# A nanobody against the CRISPR-associated protein Cmr5

The starting design is a 116-residue nanobody that sits against a mostly helical surface of its target, the bacterial type III-B CRISPR protein Cmr5. The structures and binding effects described here may be plausible, but they are all predictions, with no measurement behind them.

Target sequence: MTNLDFLSMKTGQAMVEGKGPVKDKENVATKGLGVLLENGPYGLMLYLQTAKSDIAKHYLKELVGLCGEKHVAIYLGKPAPSGQNLKEIAAWLRELAQELERYLFVKGLWEQSLTYARYHAKALDDGGASGASKAQEEGE

Starting nanobody: QVQLQESGGGLVQAGGSLRLSCAASGNLSSLGPMGWYRQAPGKEREFVAGIRGRSTSYADSVKGRFTISRDNAKNTVYLQMNSLKPEDTAVYYCAAVNRETFEPYWGQGTQVTVSS

Backbone model:
């Protein structure tokens, strides 16, 4: 049994609890997964930072914050940056990348978190089993 | 199953020094990175220092004052705390992670109190 799946579920939900349209949350999660798979954590960080989107900035904050969780930080051997300073986050990722095992661990954790975020956004957009419908949220 | 036991806490005047120790015992074959966290009253537990292989890392608030080290032969990690401040007052927890399962191990904590 591992706490990592639980942390990824929490992070994915926190990503979609931010501001912005649910469809945009789903789109950022889907495109972010593509960037992560093609270009790794560093590429994803750049995509999210440069997308000029409050949703993308919130996603980056949540993903970096996940790596600050206690046993994640112990495993990585260092704390995650507390802010959204691009230079600090980039330096942190470059240091992690000096050991491939750590870098791939972060990639996997972020992939799982974005996958949950996409599913949560889909459920909210559809008004399906896990969330309120759009009509319910409008207060009719 | 791994057990972690902290020692070396106590009361010290501001500007003083303490050395914390954390001894690991039990099934150590998968014992991975180790580190220190602390928790002040009313606050969440925060990262202090970590050691992974020969790589060390520190929270900004303790850089230059604290040093983490590890004696692999004794399966013990140390935290040398110099130039202590009242803000360093907390329960200090040793932590480790199983390298294969990623499950955390925590010690029971040792109190450090820095008087002004």
């Amino acid at each position: 049994m591992t706490n990592l799946d639980f942390l990824s579920m929490k992070t994915g939900q926190a990503m979609v609890e931010g501001k912005g349209p649910v469809k945009d949350k789903e789109n950022v999660a889907t495109k972010g997964l593509g960037v992560l798979l093609e270009n790794g954590p560093y590429g994803l960080m750049l995509y999210l930072q440069t997308a000029k989107s409050d949703i993308a900035k919130h996603y980056l904050k949540e993903l970096v914050g996940l790596c600050g969780e206690k046993h994640v930080a112990i495993y990585l051997g260092k704390p995650a940056p507390s802010g959204q300073n691009l230079k600090e986050i980039a330096a942190w990722l470059r240091e992690l990348a000096q050991e491939l095992e750590r870098y791939l661990f972060v990639k996997g954790l972020w992939e799982q978190s974005l996958t949950y975020a996409r599913y949560h956004a889909k459920a909210l957009d559809d008004g399906g089993a896990s969330g309120a419908s759009k009509a319910q949220e409008e207060g009719e | 199953q791994v057990q972690l036991q902290e020692s070396g806490g106590g009361l010290v005047q501001a500007g003083g020094s303490l050395r914390l120790s954390c001894a690991a015992s039990g099934n150590l074959s998968s014992l991975g990175p180790m580190g220190w966290y602390r928790q002040a009253p009313g606050k969440e537990r925060e990262f202090v220092a970590g050691i992974r292989g020969r790589s060390t890392s520190y929270a900004d608030s303790v850089k230059g004052r604290f040093t983490i080290s590890r004696d692999n032969a004794k399966n013990t990690v140390y935290l040398q705390m110099n130039s202590l401040k009242p803000e360093d007052t907390a329960v200090y927890y040793c932590a480790a992670v199983n390298r294969e399962t990623f499950e955390p191990y925590w010690g029971q904590g040792t109190q450090v109190t820095v008087s002004s």

Residues are numbered sequentially along each chain, without an antibody numbering scheme. The binder's framework residues Tyr37, Arg45 and Trp106 gather around target Lys70, while its Phe47 and Ser57 meet the target loop near Lys78. CDR1 and CDR3 cover the target's His71, Ile74 and Tyr75, and CDR2 reaches toward its Glu99 and Glu101.

Each variant is compared with the parent sequence, meaning the best design so far. Substitutions always refer to the binder.

## The loops around target Ile74 and Tyr75

The first variant combines p.Pro33Thr, p.Phe102Ile and p.Glu103Asp. In the parent, Pro33 rests on target Tyr75, Phe102 lies against target Leu4, Tyr75 and Phe105, and Glu103 has no lasting contact. The variant ranks far lower and cannot be placed reliably on the target. Two rings that meet target Tyr75 disappear at once, so no single substitution can be blamed.

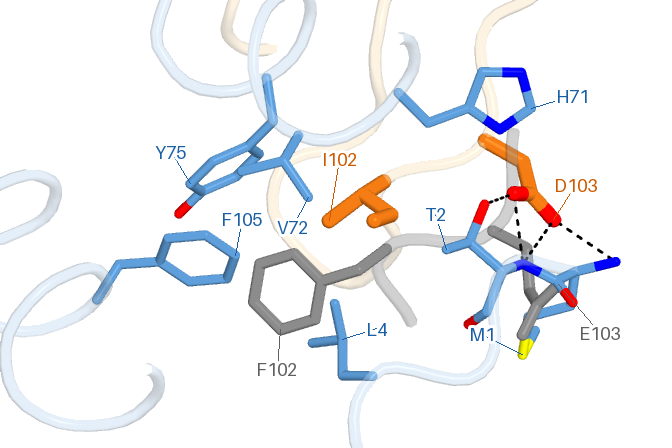
The substitutions p.Phe102Ile and p.Glu103Asp near target Leu4, Tyr75 and Phe105, with old side chains in gray, new ones in orange and target residues in blue. Dashes in these pictures mark polar contacts in a single prediction; the description keeps to bonds found in a majority of the models.

In CDR1, p.Gly35Leu adds a side chain where glycine only grazes target Ile74. Predicted affinity decreases sharply, and no dependable binding mode emerges. There is probably too little room here for leucine.

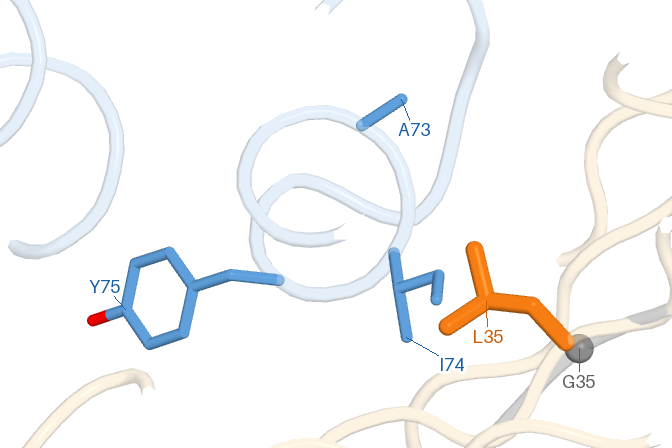
The p.Gly35Leu variant overlaid on the parent's pose, beside target Ala73, Ile74 and Tyr75.

Next come p.Pro33Trp, p.Arg52Glu and p.Phe102Tyr together. All three original residues touch target Tyr75, Arg52 through a hydrogen bond to its backbone. Arg52 also forms salt bridges with target Glu99 and Glu101, while lying against the like-charged target Arg102. The combination is computed to be strongly unfavorable, and its placement is uncertain. Bringing a negative charge toward glutamates is a plausible cause, though either aromatic substitution could contribute.

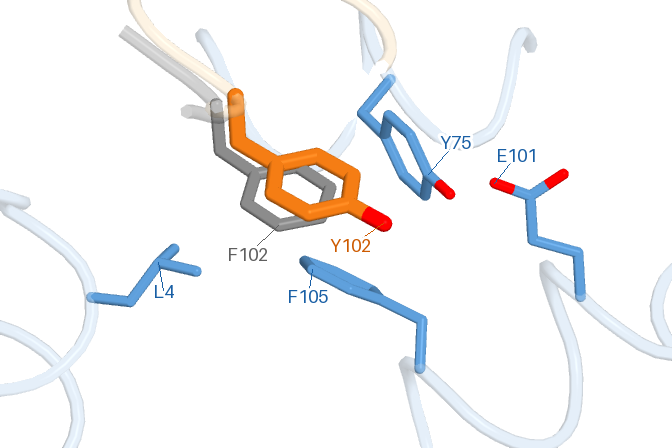
The p.Phe102Tyr substitution overlaid on the parent's pose, with target Leu4, Tyr75, Glu101 and Phe105.

With p.Arg52Leu, that same hydrogen-bonding, salt-bridging arginine changes alone. This variant scores far below the parent and finds no convincing pose. Leucine offers neither a charge nor a side-chain hydrogen bond donor, which suggests that arginine's polar interactions outweigh any repulsion from target Arg102.

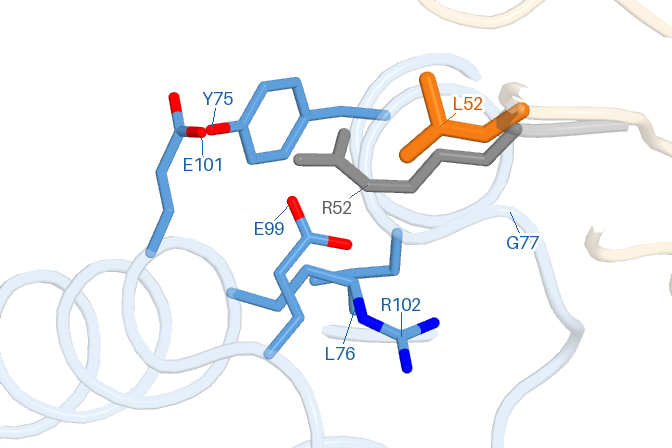
The p.Arg52Leu variant overlaid on the parent's pose, near target Tyr75, Glu99, Glu101 and Arg102.

The substitution p.Pro33Glu replaces the ring that leans on target Tyr75. The design is predicted to bind much worse, with no trustworthy position on the target. Glutamate may be costly to bury here, and losing proline may also loosen CDR1.

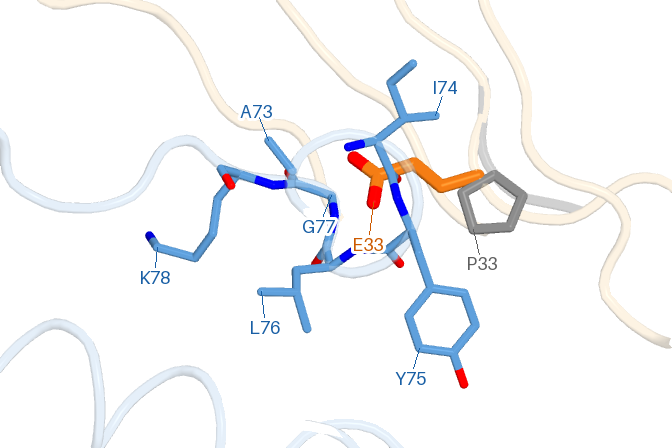
The p.Pro33Glu variant overlaid on the parent's pose, along the target stretch from Ala73 to Lys78.

In CDR3, p.Val97Pro alters a residue that sits against target Ile74 and Tyr75. It ranks lower. Proline keeps those contacts, but the surroundings shift: binder Pro33 now reaches target Gly77 and Arg102, while binder Arg52 moves its hydrogen bond to the backbone of target Leu76 and loses target Glu101. Proline's constrained backbone may change how the loops settle.

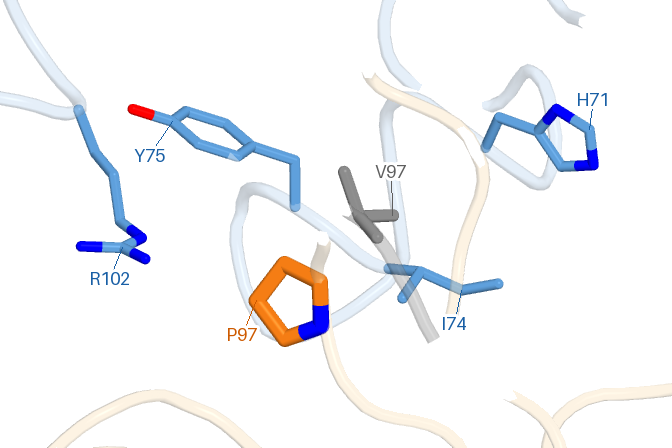
The p.Val97Pro substitution among target His71, Ile74, Tyr75 and Arg102.

At the glycine that skims target Ile74, p.Gly35Ser introduces a small polar side chain. Predicted affinity increases, and this variant becomes the parent sequence. Serine still only brushes target Ile74, so the contacts do not explain the gain. It may steady the backbone or fill a space too small for leucine.

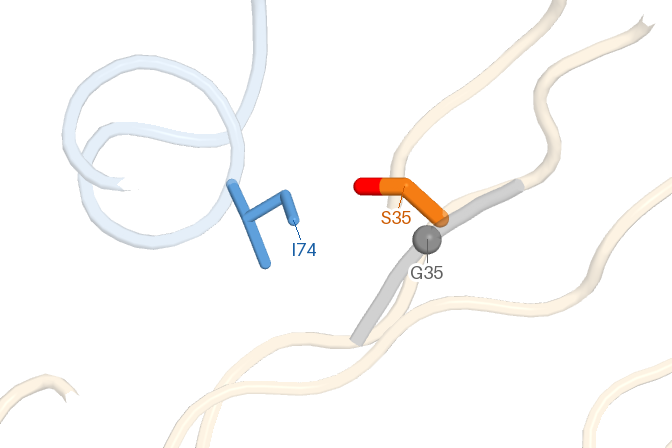
The p.Gly35Ser substitution next to target Ile74.

## CDR3 and the target's N-terminal region

On its own, p.Glu103Asp shortens an acidic side chain with no consistent target partner. Predicted affinity is essentially unchanged, and the parent is kept. Aspartate finds no partner either, as one would expect of a position facing solvent.

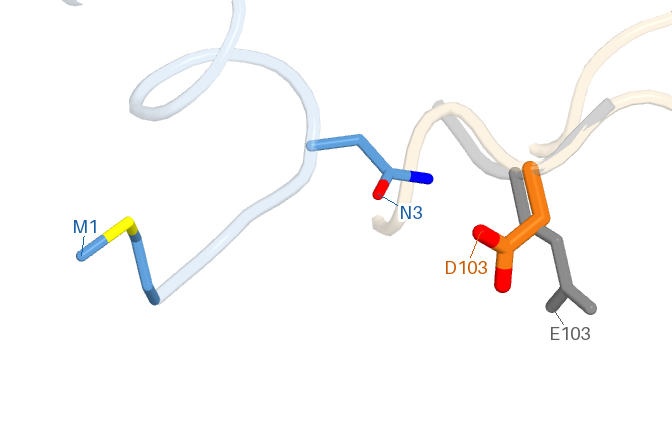
The p.Glu103Asp substitution with target Met1 and Asn3.

The variant p.Val97Phe enlarges the residue nestled against target Ile74 and Tyr75. It scores below the parent. The new ring touches Tyr75 but loses Ile74, which binder Pro104 picks up, and binder Phe102 comes away from target Tyr75 and Phe105. The bulkier residue seems to displace a useful neighbor.

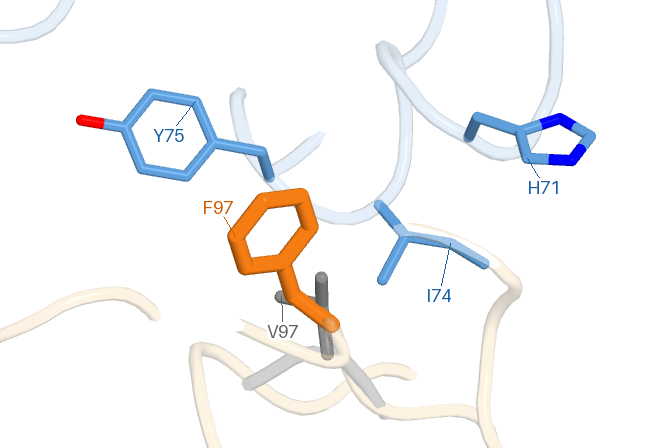
The p.Val97Phe substitution beside target His71, Ile74 and Tyr75.

The substitutions p.Arg99Phe, p.Thr101Asp and p.Glu103Phe arrive together. Of the original residues, only Thr101 meets the target, glancing off its Met1. The set is computed to be unfavorable. Binder Phe99 gains contact with target Tyr75, while binder Asp101 and Phe103 make no steady contact. An exposed aromatic ring or the more negative loop could be responsible, but these effects cannot be separated.

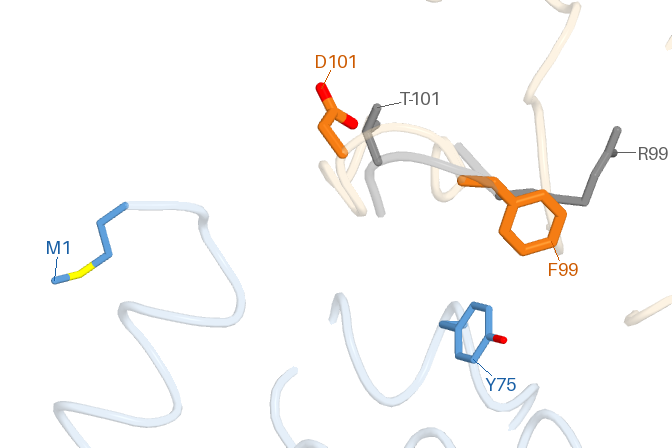
The p.Arg99Phe and p.Thr101Asp substitutions with target Met1 and Tyr75.

With p.Thr101Lys, only the threonine brushing target Met1 changes. The variant is predicted to bind worse. Lysine has no stable partner, although binder Arg99 gains a salt bridge to target Glu101. The contacts give no clear reason, but threonine may support the loop's shape better than a long, charged side chain does.

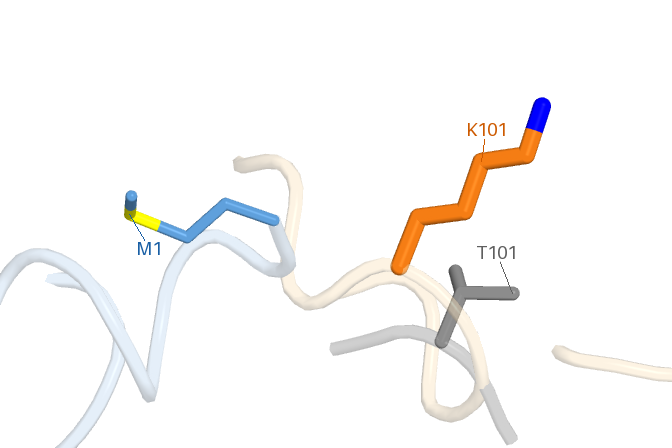
The p.Thr101Lys substitution near target Met1.

The next substitution, p.Phe102Leu, removes the aromatic ring lying on target Leu4, Tyr75 and Phe105. It ranks higher and is carried forward. Leucine keeps Tyr75 and Phe105, trades Leu4 for target Thr2 and Val72, and forms a backbone hydrogen bond to Thr2. Elsewhere, binder Ser55 gains a hydrogen bond to target Glu95, and binder Arg52 loses its salt bridge to target Glu101. A smaller, more flexible hydrophobic side chain probably fits this patch more comfortably.

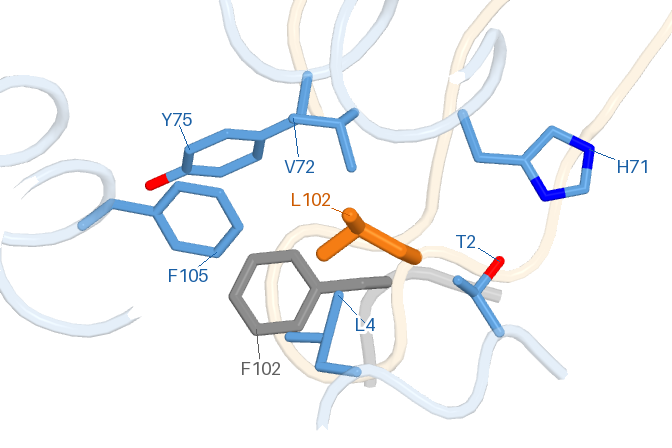
The p.Phe102Leu substitution among target Thr2, Leu4, Val72, Tyr75 and Phe105.

## CDR1 and the base of CDR3

Back in CDR1, p.Pro33Asn puts a neutral amide in place of the proline on target Tyr75. Predicted affinity decreases steeply, and the complex has no reliable pose. Since uncharged asparagine fares poorly just as glutamate does, the likelier common cause is the loss of proline's rigidity or its nonpolar surface.

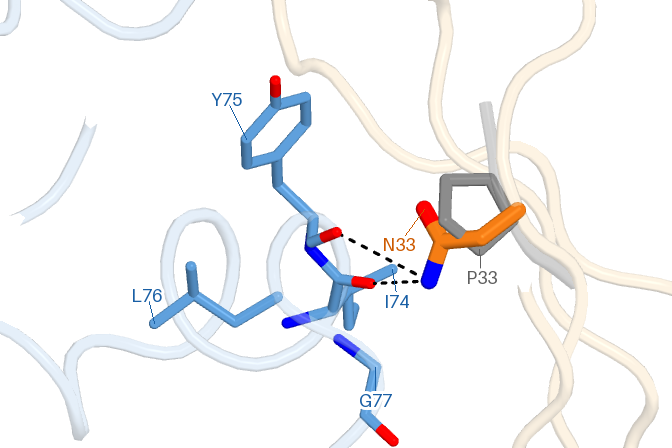
The p.Pro33Asn substitution with target Ile74, Tyr75, Leu76 and Gly77.

Another variant joins p.Ala96Ile, p.Thr101Val and p.Glu103Asp. The original contacts are all faint: Ala96 with target Ile74, Thr101 with target Met1 and Thr2, and Glu103 with target Met1. It scores far below the parent and yields no credible placement. Because p.Glu103Asp was neutral alone, suspicion falls on the other two. Isoleucine might crowd the base of the loop, but it is not tested separately.

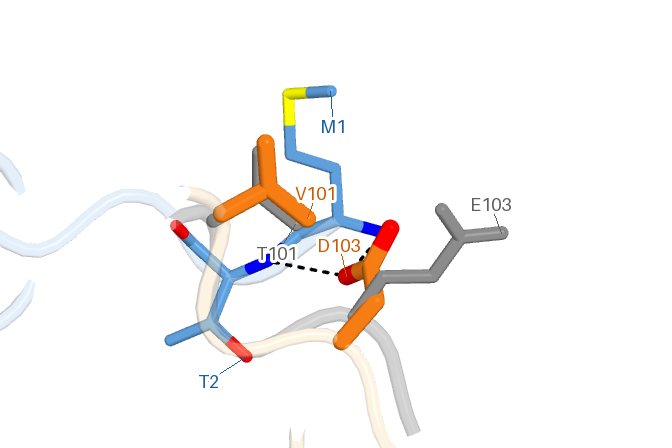
The p.Thr101Val and p.Glu103Asp substitutions near target Met1 and Thr2.

With p.Ala96Gly, the alanine that grazes target Ile74 loses its methyl group. The change is computed to be unfavorable. Glycine keeps that faint contact, but binder Ser55 loses target Glu95 and binder Val97 loses a contact with target His71. Binder Arg52 and Leu102 regain target Glu101 and Leu4, respectively. This mixed exchange is inconclusive, though glycine may leave the base of CDR3 too flexible.

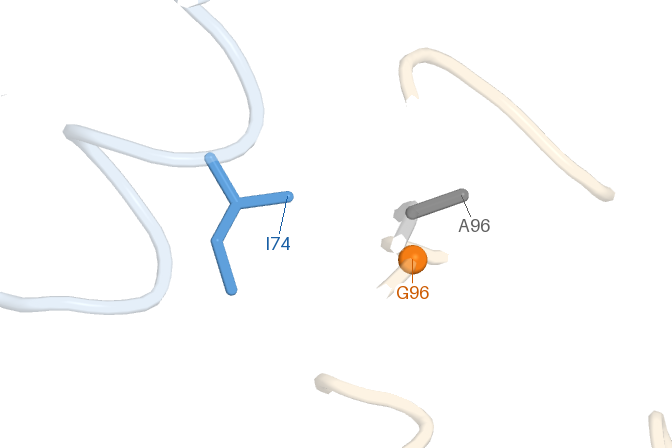
The p.Ala96Gly substitution beside target Ile74.

The following variant carries p.Met34Ala, p.Glu103Asp and p.Pro104Leu. In the parent, Met34 has no steady target contact, Glu103 brushes target Met1, and Pro104 rests on target His71. The design is predicted to bind better and becomes the parent sequence.

Binder Leu104 now spans target His71 and Ile74, which binder Asp103 and Ala34 touch lightly in that order. Binder Ser35 settles onto target Ile74, and binder Tyr37 and Arg45 close on target Lys70. In exchange, the binder's Ser55, Val97 and Leu102 lose target Glu95, His71 and Val72, respectively. Fuller coverage of target Ile74 is a reasonable explanation, but the credit belongs to the set.

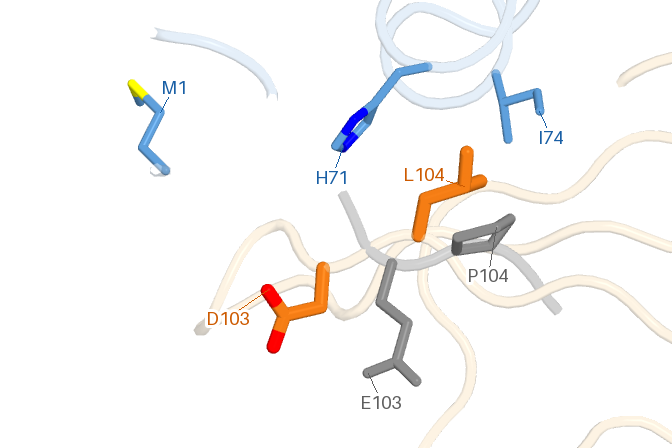
The p.Pro104Leu and p.Glu103Asp substitutions with target Met1, His71 and Ile74.

The substitutions p.Ser35Gly, p.Leu102Phe and p.Asp103Glu restore three starting residues. In the parent, Ser35 sits on target Ile74, and Asp103 skims target His71. Leu102 covers target Met1, Leu4, Tyr75 and Phe105 and makes a backbone hydrogen bond to target His71. The variant ranks far lower. Phenylalanine keeps most of leucine's contacts and glutamate still skims His71, but binder Gly35 and Leu104 both lose target Ile74. Uncovering that side chain may be costly, and the result agrees with the earlier single substitutions at positions 35 and 102.

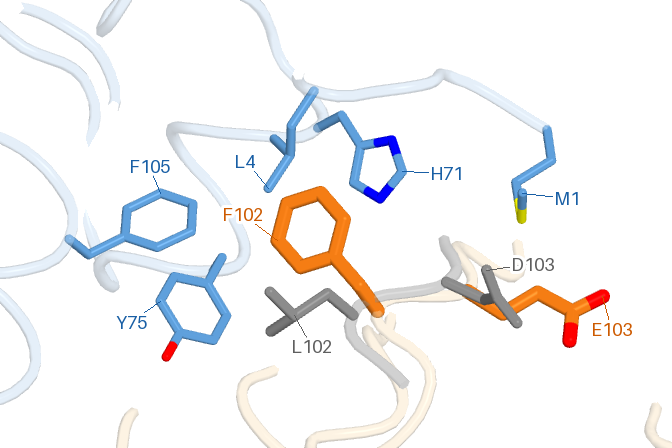
The p.Leu102Phe and p.Asp103Glu substitutions among target Met1, Leu4, His71, Tyr75 and Phe105.

## What Cmr5 asks of a binder

The best design carries p.Met34Ala, p.Gly35Ser, p.Phe102Leu, p.Glu103Asp and p.Pro104Leu. It ranks far higher than the starting nanobody, and its interface is predicted with confidence.

Final nanobody: QVQLQESGGGLVQAGGSLRLSCAASGNLSSLGPASWYRQAPGKEREFVAGIRGRSTSYADSVKGRFTISRDNAKNTVYLQMNSLKPEDTAVYYCAAVNRETLDLYWGQGTQVTVSS

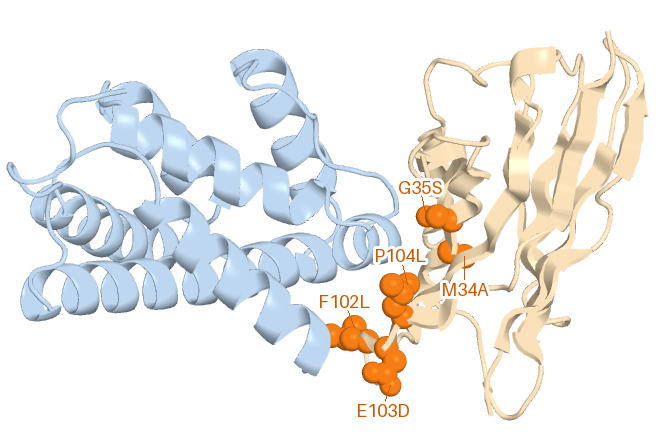
The whole final complex, with the target in pale blue, the binder in pale orange and side chains that differ from the start as orange spheres.

The predictions favor close coverage of target Ile74 and Tyr75 by modestly sized side chains. On the binder, that means rigid proline at 33, small serine at 35, compact valine at 97, and leucine over phenylalanine at 102. Leucine at 104 extends this coverage, although it is only tested in combination. Alanine at 96 and threonine at 101 are worth keeping despite their faint contacts, while position 103 accepts either acidic residue.

At the edge of this patch, the predictions favor binder Arg52, which bonds to the backbone of target Tyr75 and pairs with target Glu99 and Glu101. The binder's Tyr37, Arg45, Phe47, Ser57, Ala95 and Trp106 complete the interface around target Lys70, Ile74 and Lys78, but no variant tests them.

The changes to avoid, by these predictions, are replacing binder Pro33 or Arg52, adding bulk at 35 or 97, and altering the CDR3 backbone with glycine at 96 or proline at 97. An added salt bridge or aromatic contact is not enough if the rest of the loop fits less well.